Q: The target is the archaeal small ribosomal subunit protein uS10, or one domain of it: MKRARIKLTSTDTVKLDSVCVEIKEIAKKIGVKMVGPIPLPTKRLVVPVRRTPCGDGSNTWDKYEMRVHKRLIEIDARERVMRSIMRIRVPNEVYIEMEIR

The starting design is a 94-residue minibinder: SELEDVLELIRILERILVERMRKYGFSEARIERARERVERQIEAIRERGLSERWRRRLMRALVQGSMPAGSTAEFRERVERFEEAMEELERLLQ

The predicted pose of the binder on its target:
């Protein structure tokens, strides 16, 4: 039995978790086994930016921090399951990747 | 085998893309070209044993291209991104 590994990535945890819930409901409705959603390590992107462009020797810095949250789901890769998942309206902030395991 | 399972999933995603392109009113010529491009990648994977990274790139393109959109314009953009991804994969095969 083949399983699909679905990785969900987003900077918005609310939207990320809502997609995970929709996948869970699909698995429940069809009656297939689902593993996860397992939270994967959050990636933090920090970009220091000088606050002033004048360059007079001031060491004032602004920081932008972006957190990239990830969830891992494993589910049966049956066509019915994949078709149901592919009907989910996924917000632009959520990124889906799939592979076979 | 694991390879055959991967190719089966790719074919499922291909069918979904084709059906959705048809639903959104794409020409049959453009739909057939999309299908042929995917089938060429499947053949290349089978014949040349292309890496797991390659297979993931193909699957990523199919998933992102076939996701439902809130408008025809949004879906058209997704298909354009899919076509761009396919062009890059085809260039790398040469």
């Amino acid at each position: 039995m083949k399983r699909a590994r679905i990785k969900l990535t987003s900077t918005d945890t609310v939207k990320l978790d809502s997609v995970c819930v929709e996948i869970k409901e699909i698995a429940k409705k069809i009656g297939v086994k689902m593993v996860g959603p397992i939270p994967l390590p959050t990636k933090r992107l920090v970009v220091p930016v000088r606050r002033t462009p004048c360059g007079d020797g001031s060491n004032t810095w602004d920081k932008y921090e972006m957190r990239v949250h990830k969830r891992l789901i494993e589910i049966d890769a049956r066509e019915r399951v994949m078709r149901s998942i592919m009907r989910i309206r996924v917000p632009n902030e959520v990124y889906i990747e799939m592979e076979i395991r | 085998s694991e390879l055959e399972d991967v190719l089966e999933l790719i074919r499922i995603l291909e069918r979904i893309l084709v059906e959705r392109m048809r639903k959104y009113g794409f020409s049959e010529a453009r739909i057939e070209r999309a299908r042929e491009r995917v089938e060429r990648q499947i053949e290349a994977i089978r014949e040349r044993g292309l890496s797991e990274r390659w297979r993931r790139r193909l699957m990523r393109a199919l998933v992102q291209g076939s996701m439902p959109a809130g408008s025809t314009a949004e879906f058209r953009e997704r298909v354009e991104r899919f076509e761009e991804a396919m062009e890059e994969l085809e260039r790398l095969l040469q």

How does it sit on the target?

A: Everything said here about structure and binding is computed, not measured. The binder's first and third helices lay L9, L13, I16, M59 and V63 against a nonpolar patch formed by target M82, M86, I96, M98 and I100. The binder's loop residues M67 and P68 meet the target between M86 and V90. Around these contacts, binder R15, E19, R60 and E74 form salt bridges with target E79, R83, E97 and R89, respectively.

Q: What does E to Y at position 74 of the binder do?

A: Computed binding goes down sharply. E74, on the fourth helix, pairs with target R89, and tyrosine has no negative charge to offer. That may be the cause, but the mutant cannot be placed reliably on the target, so its contacts are unknown.

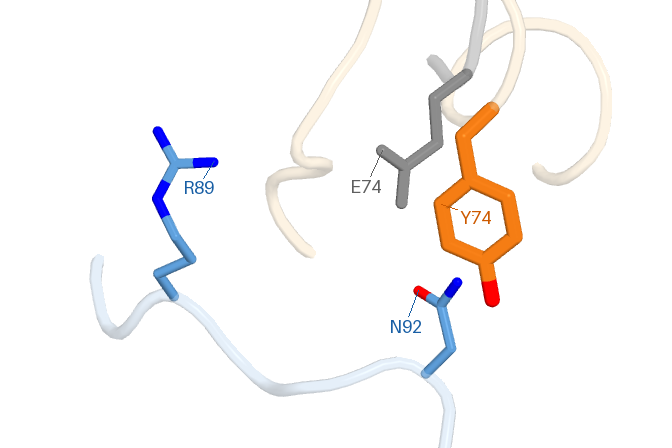
E to Y at position 74, with the old side chain gray, the new one orange, and target R89 and N92 blue. Throughout, dashed lines are the polar contacts of just the one model drawn; the text follows the consensus of the predictions, so the two can differ.

Q: And M to V at position 67?

A: It is strongly disfavored by the calculation. The loop methionine rests against target M86 and V90. Valine is shorter and branches near the backbone, so it may lack the reach or distort the loop, though no dependable pose emerges to show this.

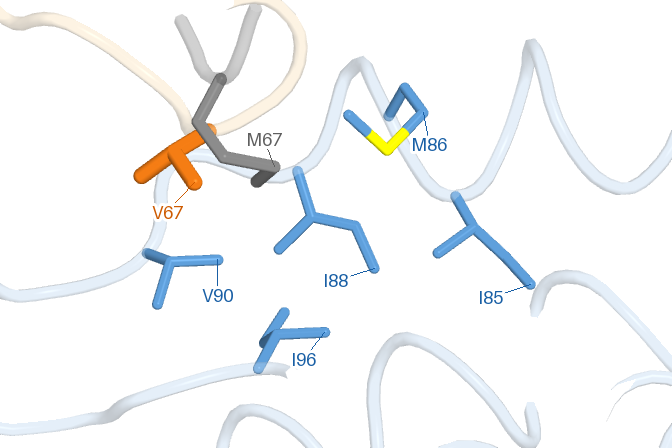
M to V at position 67, overlaid on the earlier pose, with target I85, M86, I88, V90 and I96.

Q: How about E to Q at position 8, R to N at position 56 and R to Y at position 60?

A: Together they are expected to hurt badly, and the mutant's placement is uncertain. Binder E8 and R56 only graze the target, whereas R60 pairs with target E97 and both touches and hydrogen-bonds to Y95. Losing R60 is a plausible cause, but it is not tested alone.

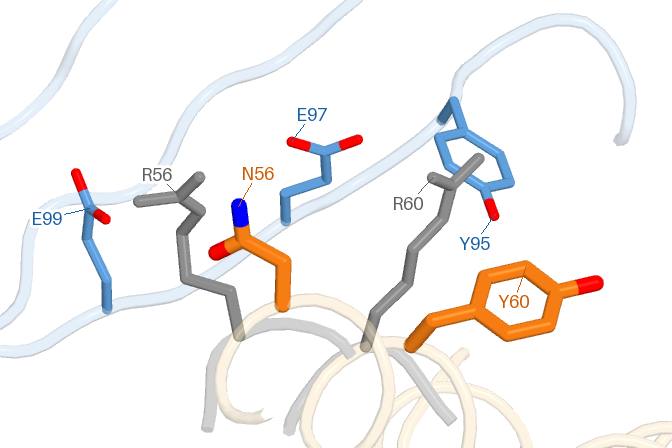
R to Y at position 60 and R to N at position 56, overlaid on the earlier pose, with target Y95, E97 and E99.

Q: What happens with V to M at position 63?

A: This mutant is far inferior by the score. V63, on the third helix, nestles among target M86, I96 and M98. Methionine is also nonpolar but may be too long for that space. Without a trustworthy model of the complex, crowding remains an inference.

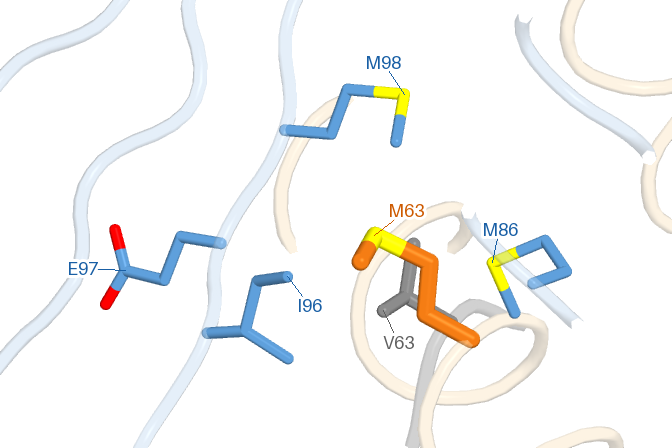
V to M at position 63, with target M86, I96, E97 and M98.

Q: And I to R at position 12?

A: It is predicted to weaken binding greatly. I12, on the first helix, leans on target E79. Arginine might seem a natural partner for that acid, yet no convincing arrangement results. Its bulk, or its charge one turn from binder R15, may be hard to accommodate.

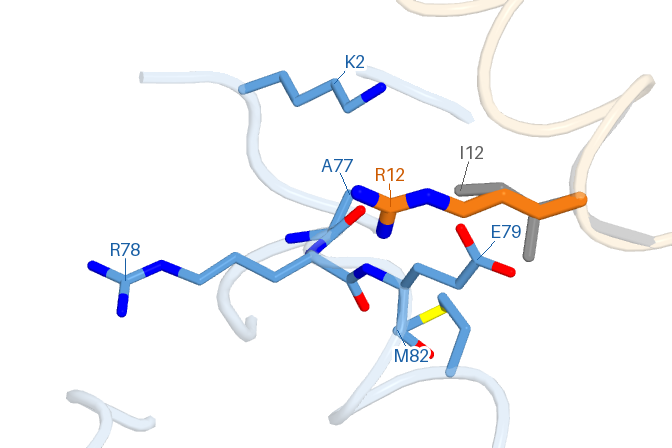
I to R at position 12, overlaid on the earlier pose, with target K2, A77, R78, E79 and M82.

Q: What about P to A at position 68?

A: Computed binding goes up, and this mutant becomes the parent sequence, the base for further substitutions. Proline lies against target M86, R87 and I88. Alanine keeps the R87 contact and forms a backbone-to-backbone hydrogen bond with M86. Unlike proline, it has an amide hydrogen to donate, which probably explains the gain, even as binder M59 loses touch with target E99.

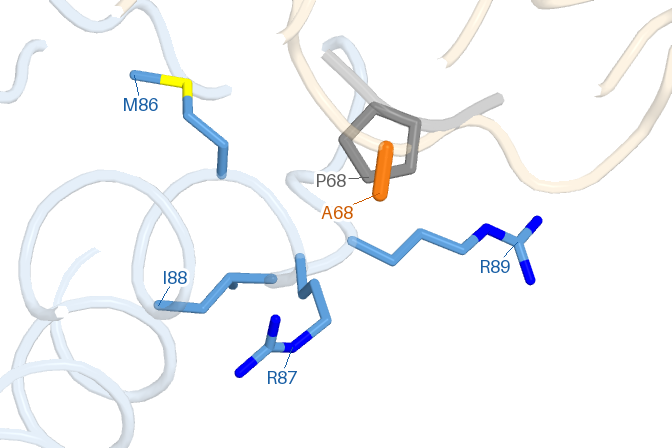
P to A at position 68, with target M86, R87, I88 and R89.

Q: Next door, what does M to Q at position 67 do?

A: It is expected to help, and it joins A68 in the parent sequence. Methionine by now touches target M86, V90 and I96, while glutamine touches only M86, so these contacts do not explain the gain. Unlike valine, glutamine keeps roughly methionine's reach, and its polar tip may suit the nearby target backbone.

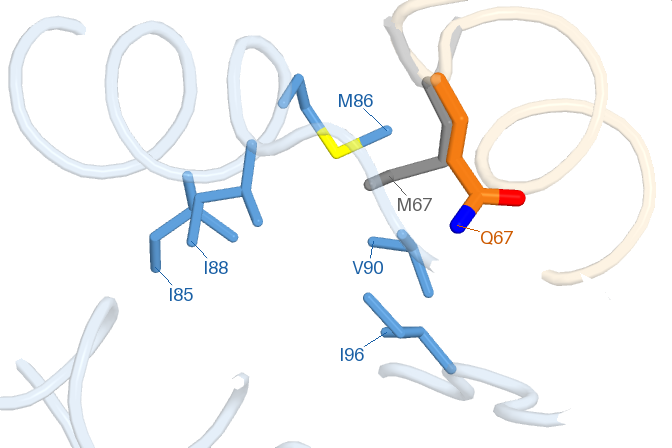
M to Q at position 67, with target I85, M86, I88, V90 and I96.

Q: And S to A at position 66?

A: Computed binding hardly moves, so the parent sequence stays. Either residue merely brushes target M86 from the end of the third helix, suggesting that the serine hydroxyl adds little.

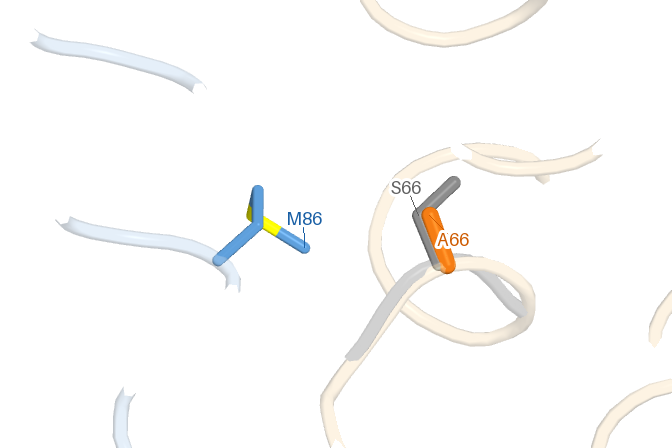
S to A at position 66, with target M86.

Q: What of E to I at position 2, D to Y at position 5 and L to F at position 9?

A: The combination is heavily disfavored by the calculation. Binder position 2 stays marginal, Y5 touches target K2 as D5 does, and F9 adds target A77 to leucine's contacts with M82 and I100. Elsewhere, binder R56 and Q67 gain contacts, but E8 loses its salt bridge to target K2, and I12 loses target M82. The rings may disturb how the first helix sits, though no single substitution can be blamed.

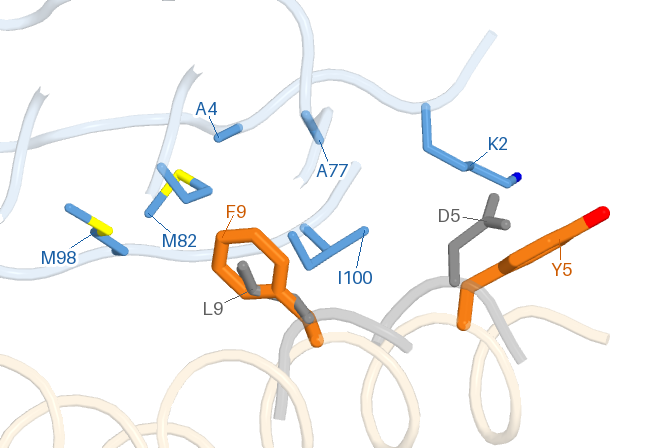
L to F at position 9 and D to Y at position 5, with target K2, A4, A77, M82, M98 and I100.

Q: How does K to R at position 23 fare?

A: It is about level by the score and is not kept. Both residues are positively charged, and neither makes steady contact with the target from this spot on the first helix.

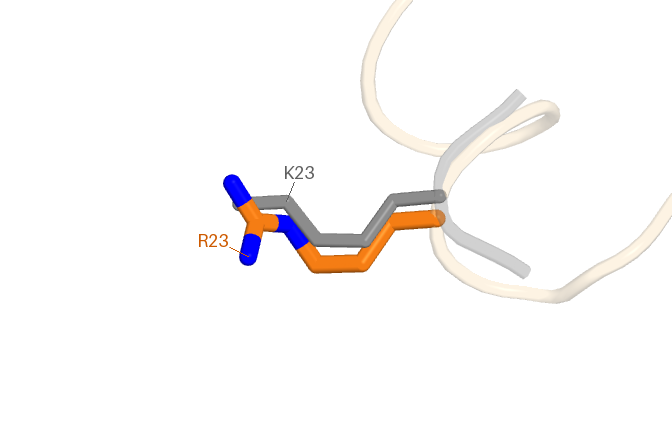
K to R at position 23, with no target residue close enough to draw.

Q: And L to F at position 13, E to D at position 52 and R to A at position 56?

A: Predicted binding is essentially unchanged, and the parent sequence stands. F13 reaches target M82 and M98 as well as leucine's partner, M86. D52 no longer holds a negative charge near target E99, but A56 gives up a salt bridge that R56 now makes to it. Gains and losses may cancel, or each may be small.

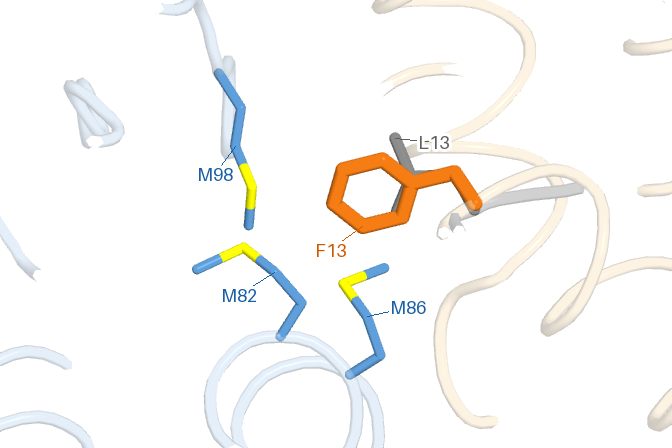
L to F at position 13, with target M82, M86 and M98.

Q: What does I to A at position 12 do?

A: It is expected to hurt. In the parent sequence, isoleucine touches both target E79 and M82, while alanine reaches only E79. Binder E8 also loses its packing against target K2. A methyl group probably covers too little of this surface.

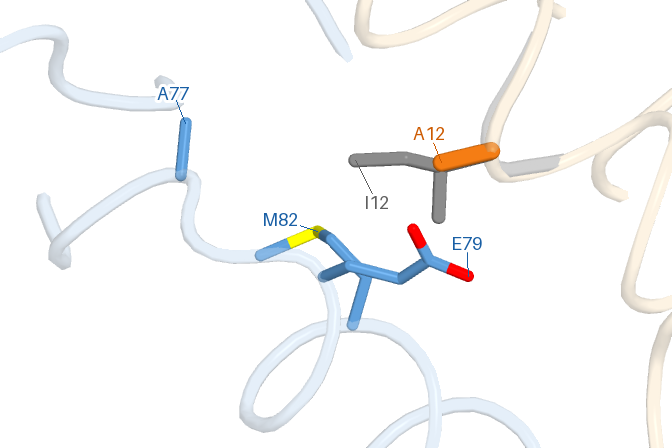
I to A at position 12, with target A77, E79 and M82.

Q: How about E to G at position 19, M to S at position 59 and R to H at position 60?

A: Computed binding goes down steeply. Glycine loses the salt bridge to target R83 and may loosen the helix. Serine scarcely reaches target M98, which methionine covers. Histidine touches and hydrogen-bonds to target Y95 but lacks arginine's salt bridge to E97. Any of these losses could contribute.

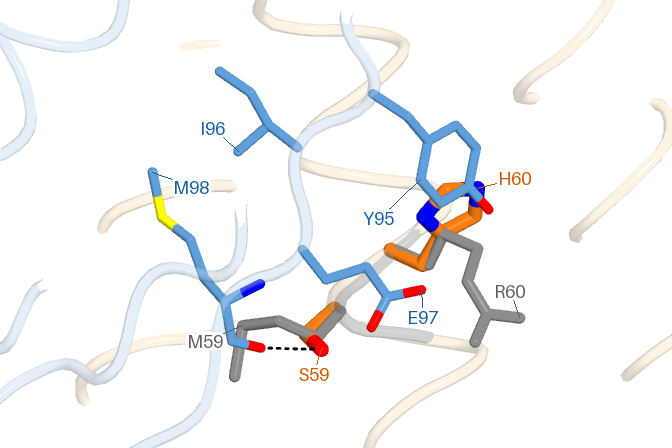
R to H at position 60 and M to S at position 59, with target Y95, I96, E97 and M98.

Q: And R to M at position 78?

A: The calculation has no clear preference, so R78 stays. From the fourth helix it skims target V90 and N92, while methionine makes no lasting contact. Binder R60 regains target Y95 and binder E74 regains target R89, without evident benefit.

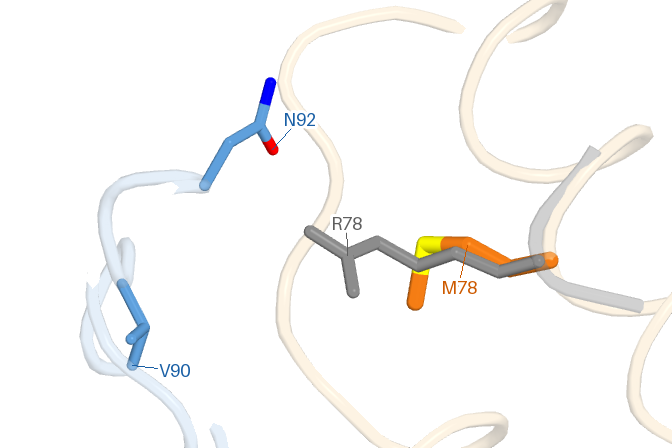
R to M at position 78, with target V90 and N92.

Q: What happens with V to G at position 63?

A: It is predicted to weaken binding severely. Valine fits against target I96 and M98, whereas glycine only just reaches M86. Glycine probably leaves a cavity and may destabilize the helix. Taken with the methionine mutant, this suggests a site with a narrow size preference.

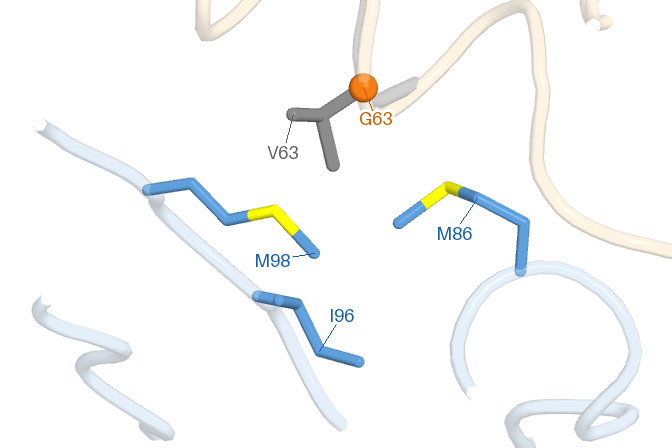
V to G at position 63, with target M86, I96 and M98.

Q: What about V to F at position 6, R to Q at position 20 and K to R at position 23?

A: This mutant is superior by the score, and all three substitutions enter the parent sequence. F6 has less contact with target I100 than valine, Q20 keeps arginine's hydrogen bond to the backbone of target M86, and R23 now lies against target R87 despite their like charges. Elsewhere, binder L9 gains target M98, and Q67 hydrogen-bonds to the backbone of target I85 and M86. That adjustment may underlie the gain. R23 alone is neutral, but the contributions within this trio cannot be separated.

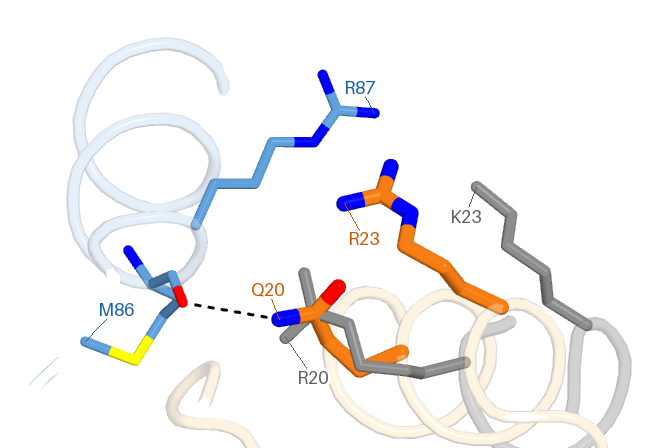
R to Q at position 20 and K to R at position 23, with target M86 and R87.

Q: And I to Q at position 12?

A: Computed binding holds about steady, and isoleucine is retained. Glutamine keeps target E79 and loses M82, while binder R60 recovers target Y95. Alanine loses M82 too, so that contact alone cannot explain their different outcomes. Medium size may matter more, although alanine, arginine and glutamine each enter a different parent sequence.

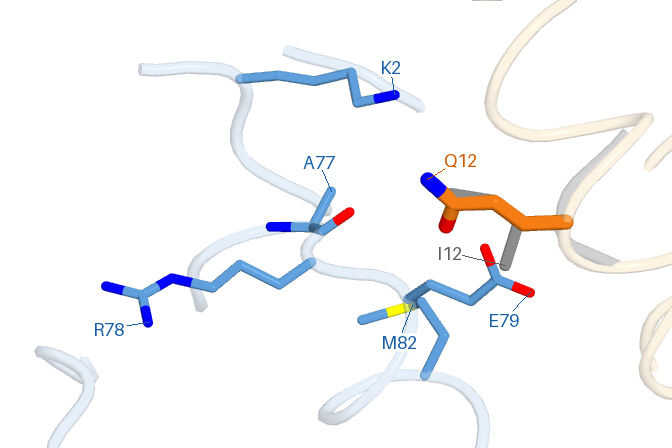
I to Q at position 12, with target K2, A77, R78, E79 and M82.

Q: What does I to Q at position 45 do?

A: It is expected to make little difference and is not carried forward. The position lies on the second helix, where neither residue consistently touches the target.

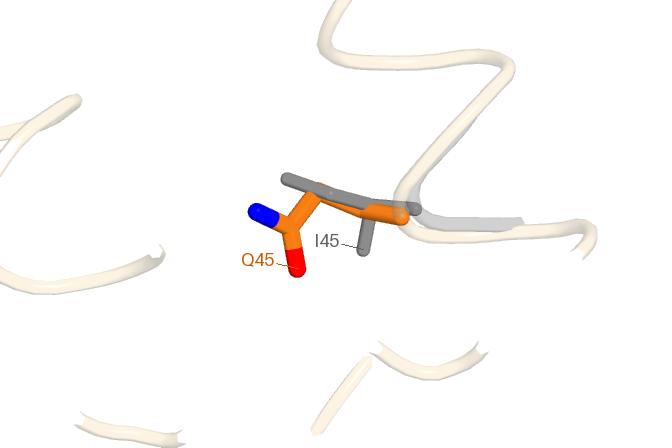
I to Q at position 45, with no target residue close enough to draw.

Q: Which design comes out best overall?

A: The one carrying F6, Q20, R23, Q67 and A68. It is far superior to the start by the score, and its interface is predicted with confidence. Its sequence is: SELEDFLELIRILERILVEQMRRYGFSEARIERARERVERQIEAIRERGLSERWRRRLMRALVQGSQAAGSTAEFRERVERFEEAMEELERLLQ

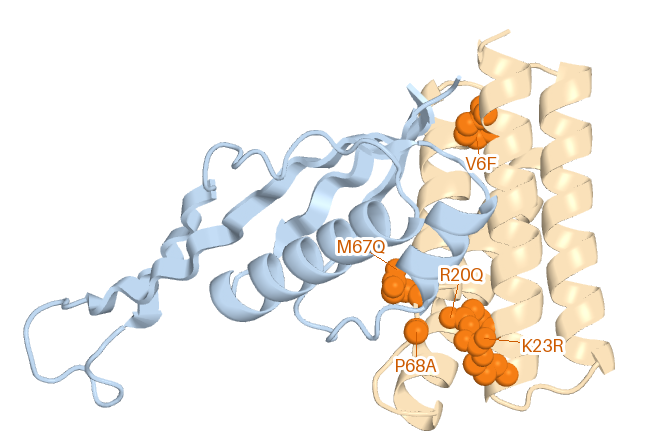
The final complex, with the target pale blue, the binder pale orange, and side chains that differ from the start as orange spheres.

Q: So what does this target want from a binder?

A: The predictions favor a loop that hydrogen-bonds to the target's backbone. In the final model, binder Q67 bonds to target I85, M86 and I88, and A68 to M86 and V90. Glutamine is preferred to methionine at 67, and alanine to proline at 68.

Beside the loop, they favor nonpolar cover for target M82, M86, I96, M98 and I100, supplied by binder L9, I16, M59 and a compact V63, with a medium-sized residue at 12. Around the rim, the best design pairs binder E8, R15 and E19 with target K2, E79 and R83, though none of these pairs is tested alone.

The predictions argue against glycine or methionine at binder position 63, valine at 67, arginine or alanine at 12, and tyrosine at 74. Aromatic residues at 5 and 9 and replacements for R60 also merit caution, though that evidence comes only from combined substitutions.